# Designing a minibinder for a DUF5348 protein

The target is a DUF5348 domain-containing protein from Chloroflexota.

Target sequence: MKRLVELYRPGCPVEILLQGWDGAAWCPGRVVAQAHPGVWVQVEDGGRWFVTNGRRIRPRPGTEAHDEPG

Starting binder: SREIERLAEELARLIERLEEEPSEKLKRQIKRVIKKLLRKIKELAEKGEKVHVVVGNLSPETRRELKRFIKENFPDQEDAIIPDFDEAQ

Every structure and every change in binding described here is predicted rather than measured.

## The paired strands and their surroundings

Consider the binder mutation H52→F, which is predicted to leave binding about the same. H52 sits in the binder's first strand, where it forms backbone hydrogen bonds with target R48 and F50 and rests against target W49. Phenylalanine keeps a flat ring there, but this candidate cannot be placed reliably on the target, so its contacts are unknown. The starting design stays.

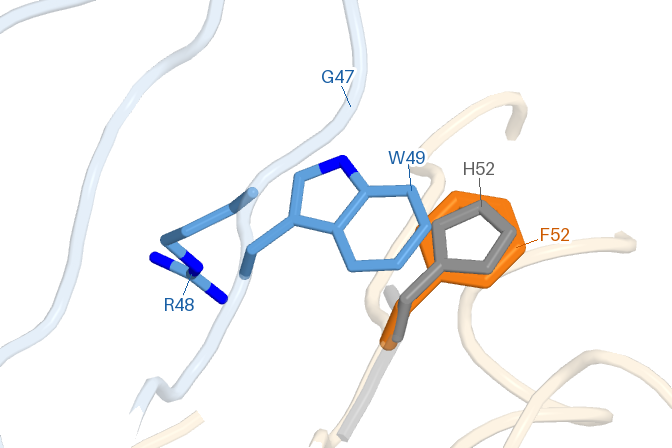
H52→F near target G47, R48 and W49, with the old side chain in gray, the new one in orange and target residues in blue. Here and below, any dashes link polar atoms that lie close in one sampled model; the text goes by what most predictions agree on, which may be fewer bonds.

The combination of E9→F, V54→L and I82→M is expected to weaken the complex. E9, in the binder's first helix, touches target A35. In the strands, V54 and I82 both lean on target W49, and V54 also reaches target R56. The new arrangement is uncertain and no single mutation can be blamed, so all three are dropped.

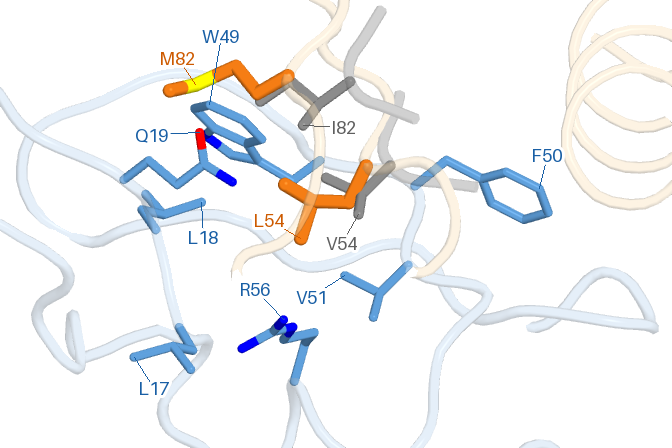
V54→L and I82→M, with target residues including L18, W49 and R56.

With D84→I, binding is expected to decrease. D84, in the binder's tail loop, makes a hydrogen bond to target N53 and a salt bridge with target R56. The new contacts are unresolved, but isoleucine's side chain can form neither bond, which probably explains the loss. Aspartate stays.

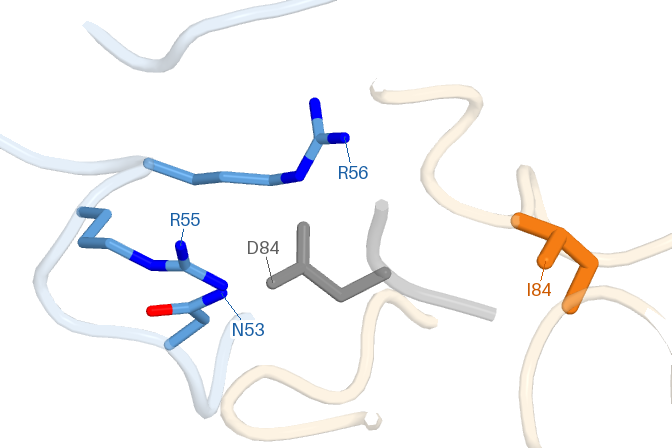
D84→I laid onto the earlier design's pose, beside target N53, R55 and R56.

The candidate carrying A12→S and K50→S is predicted to bind worse. Binder A12 nestles against target P37 and T52, while K50 pairs its backbone with target R48. Serine may be too polar for the snug site at 12, but without a dependable structure or separate tests, that remains a guess. Neither mutation is kept.

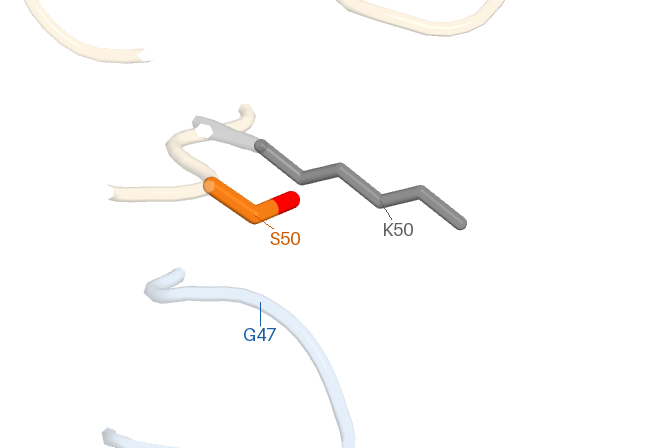
K50→S beside target G47.

For V54→I, predicted affinity rises. Isoleucine keeps the contact with target W49 and the backbone pairing with target F50, while losing valine's contacts with target R56 and T52, so the contacts alone do not explain the gain. Perhaps it helps to add bulk while keeping the branching near the backbone that suits a strand. This becomes the best design so far.

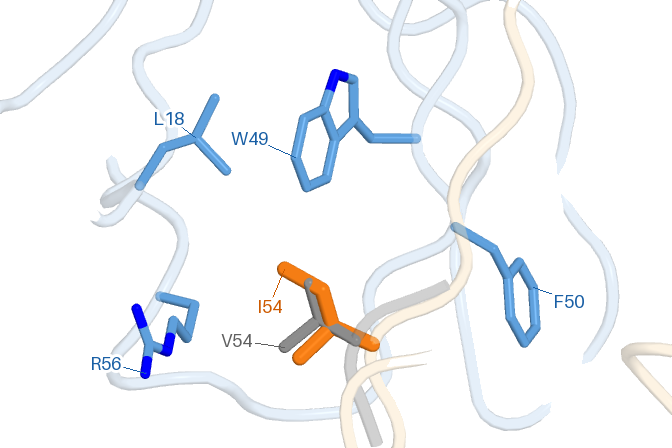
V54→I among target L18, W49, F50 and R56.

According to the structural model, K50→R, H52→F and V55→L together increase binding. All three first-strand positions behave as before: R50 and F52 pair with the target's strand, F52 lies against target W49, and L55 only grazes target T52. Elsewhere, binder E87 gains a contact with target R55. H52→F alone made little difference in the starting design, and the credit here cannot be divided. All three are carried forward.

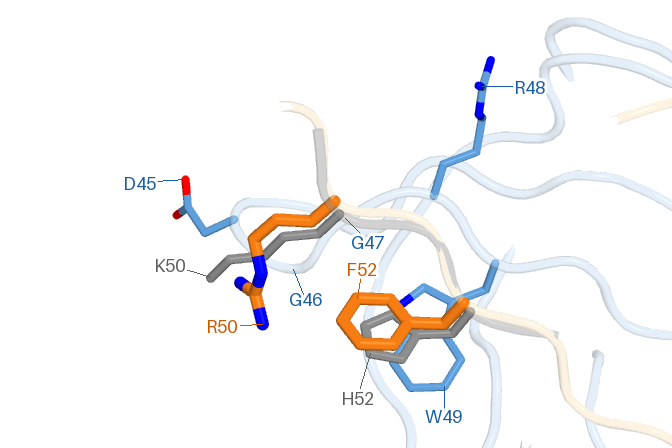
H52→F and K50→R along the target stretch from D45 to W49.

## The helix facing target W40 and P37

Consider A8→W, R13→V and V53→Y, which together are predicted to make binding far worse. Binder A8 fits against target W40 and F50, V53 meets the same F50 from the strand, and R13 only brushes target H36 and P37. No reliable complex emerges. Two large rings may overcrowd an already aromatic patch, though neither is tested alone. The candidate is discarded.

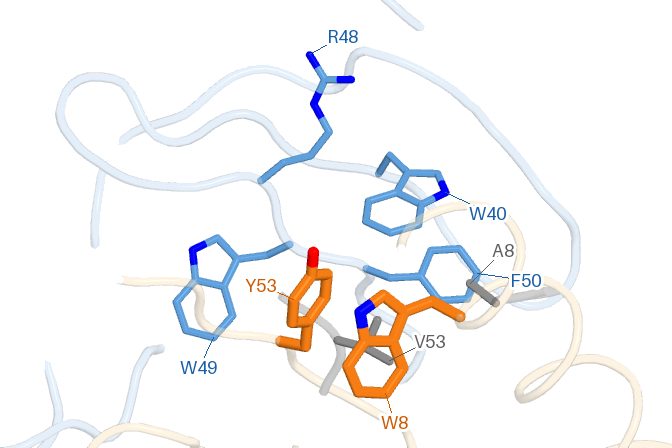
A8→W and V53→Y with target W40, R48, W49 and F50.

The set A8→P, E9→I and A12→R is expected to weaken the complex greatly. These positions line one face of the binder's helix, covering target A35, P37, W40 and F50. Where the new side chains would sit is unclear. Proline could disrupt the helix, and arginine may not fit where alanine did. These mutations are also dropped.

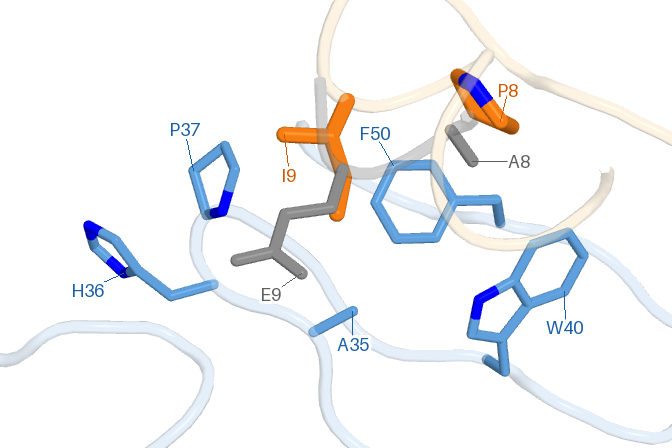
E9→I and A8→P near target A35, P37, W40 and F50.

Once E5→M and A88→N are introduced, binding is expected to increase over the best design so far. Binder position 5 lies against target W40 before and after, while tail position 88 has no lasting contact either way. Methionine's flexible, nonpolar chain plausibly suits the tryptophan ring better than glutamate does, although the pair is never separated. Both are kept.

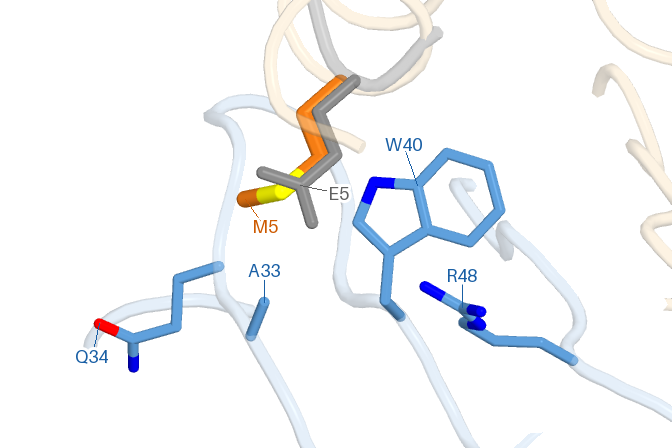
E5→M beside target A33, Q34, W40 and R48.

## The rim and outlying positions

The A80→F candidate is predicted to bind better. Neither residue at this loop position holds a contact with the target, but the interface shifts elsewhere. Binder E9 gains a hydrogen bond to target W40 and a contact with target F50. Binder E16 trades its contact with target P37 for a hydrogen bond to target H36, and binder E49 loses a salt bridge with target R48. The benefit seems indirect, and F80 is retained.

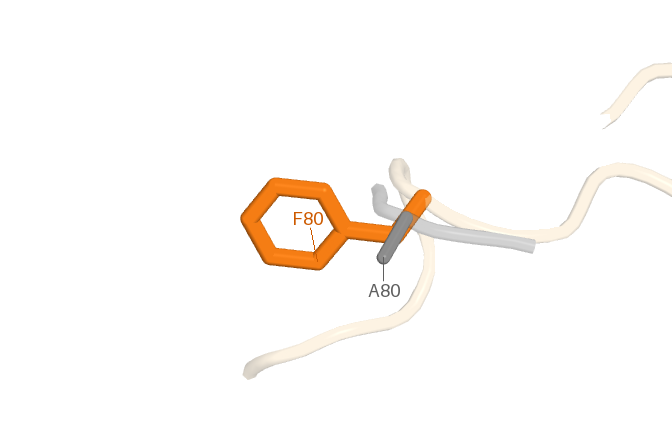
A80→F, with no target residue close enough to draw.

For E16→L, computed affinity rises. This first-helix position gives up its hydrogen bond to target H36 and settles against target P37. Leucine on proline's nonpolar ring may be worth more than a hydrogen bond that competes with water. L16 joins the best design so far.

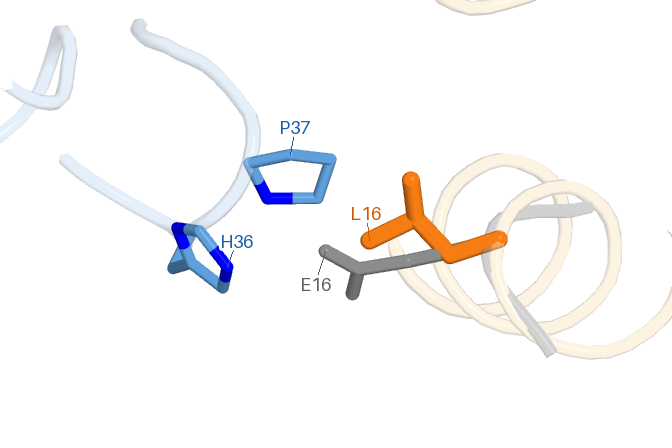
E16→L next to target H36 and P37.

In the model, E21→R leaves binding essentially unaffected. Neither side chain at this binder loop position steadily engages the target, which likely explains why reversing the charge matters so little. E21 stays.

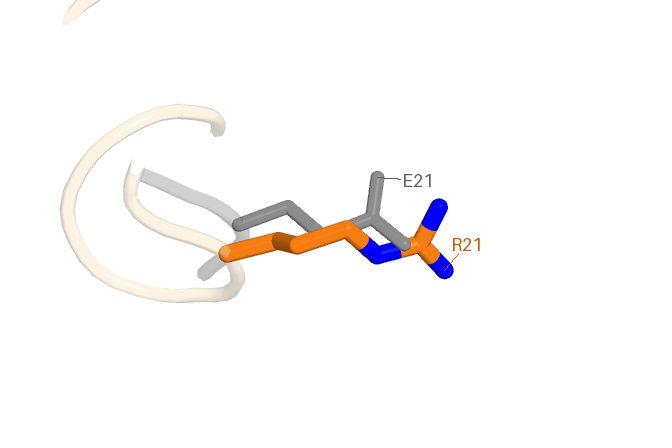
E21→R, with no target residue near enough to show.

Consider D86→P, which is expected to leave binding about level. By now binder D86 only skims target R55, and proline makes similarly faint contact with target N53 and R55. Binder E87 gains a contact with target G54, while binder F85 loses a backbone hydrogen bond to target R55. These changes may cancel, and the mutation is not adopted.

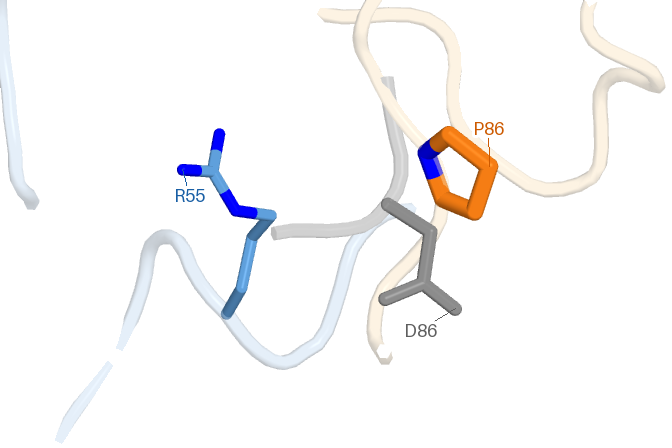
D86→P beside target R55.

K25→R is expected to leave the complex about as stable as before. It swaps one positive side chain for another in the binder's second helix, with no persistent target contact from either. K25 stays.

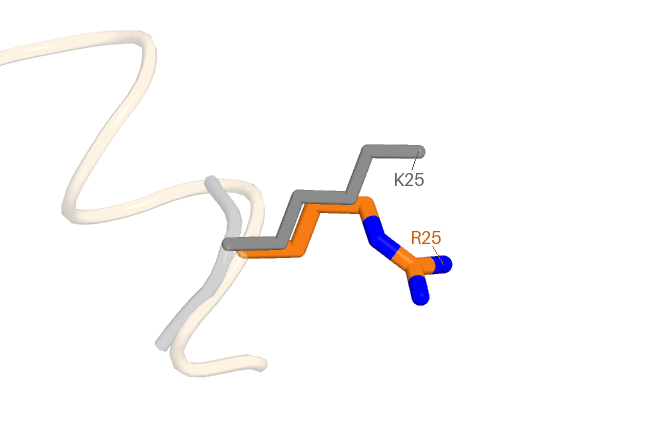
K25→R, with no target residue within drawing range.

## The strand at target W49, and the second helix

With F52→T, binding is expected to decrease relative to the best design so far. Threonine preserves the backbone bonds to target R48 and F50 and still touches target W49, so no lost partner explains the result. Its small, polar side chain probably covers the tryptophan less well. F52 stays.

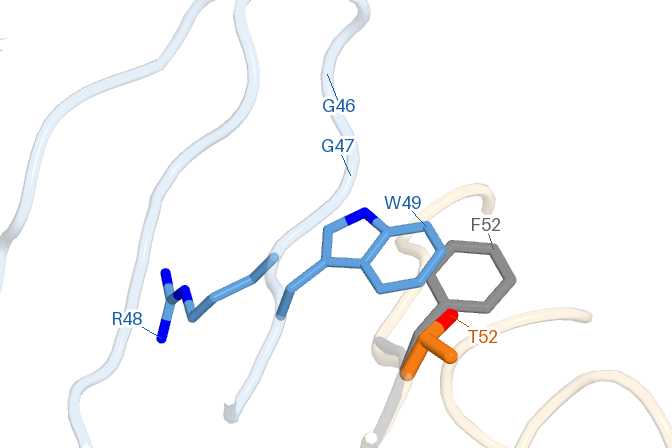
F52→T near target G46, G47, R48 and W49.

The F52→I candidate is predicted to bind far worse. Again the backbone pairing and the contact with target W49 survive, so being nonpolar is apparently not enough. Histidine and phenylalanine fared alike earlier, while both branched replacements lose ground, suggesting that this position prefers a flat ring. Isoleucine is rejected.

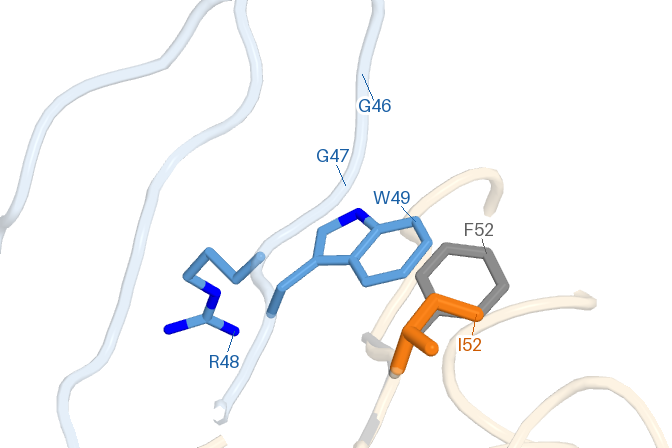
F52→I near target G46, G47, R48 and W49.

For K36→R, predicted affinity stays level. This second-helix position keeps its charge and has no stable contact with the target in either form. The mutation is not kept.

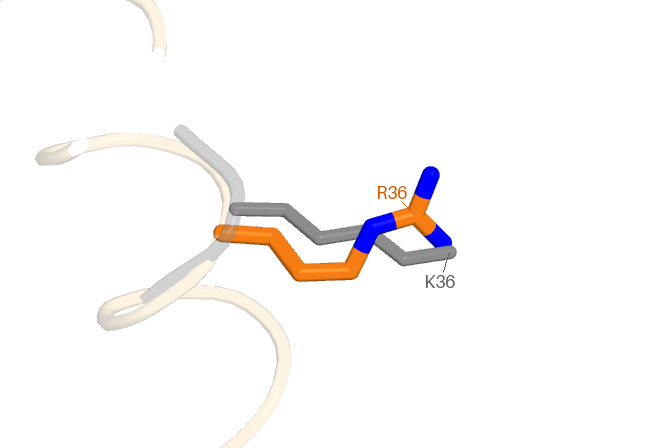
K36→R, with no target residue close enough to appear.

## What the target wants from a binder

The best design overall carries E5→M, E16→L, K50→R, H52→F, V54→I, V55→L, A80→F and A88→N. It is predicted to bind far better than the start, with a confidently modelled interface.

Final binder: SREIMRLAEELARLILRLEEEPSEKLKRQIKRVIKKLLRKIKELAEKGERVFVILGNLSPETRRELKRFIKENFPDQEDFIIPDFDENQ

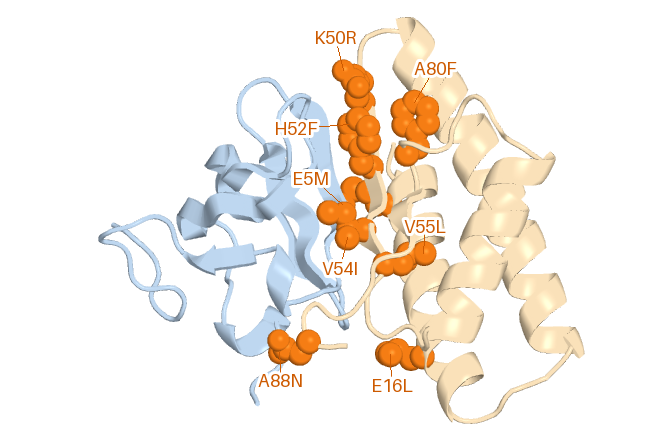
The final complex, with the target in pale blue, the binder in pale orange and side chains that differ from the start as orange spheres.

The predictions favor a binder strand, positions 50 to 54, whose backbone pairs with target R48, F50 and T52. Its side chains matter too, with a flat ring at 52 and isoleucine at 54 preferred against target W49. Threonine and especially isoleucine are choices to avoid at 52.

On the binder's first helix, they favor leucine at 16 against target P37 and, less certainly, methionine at 5 against target W40. Between them, the small A8 and A12 and the hydrogen-bonding E9 look worth preserving. Every candidate that changes them fares worse, though always with other mutations present.

In and near the binder's tail, they favor phenylalanine at 80, apparently for an indirect effect, and aspartate at 84 facing target N53, R55 and R56. Arginine substitutions away from the interface offer no predicted gain, and trading the acidic D84 for a nonpolar side chain is best avoided.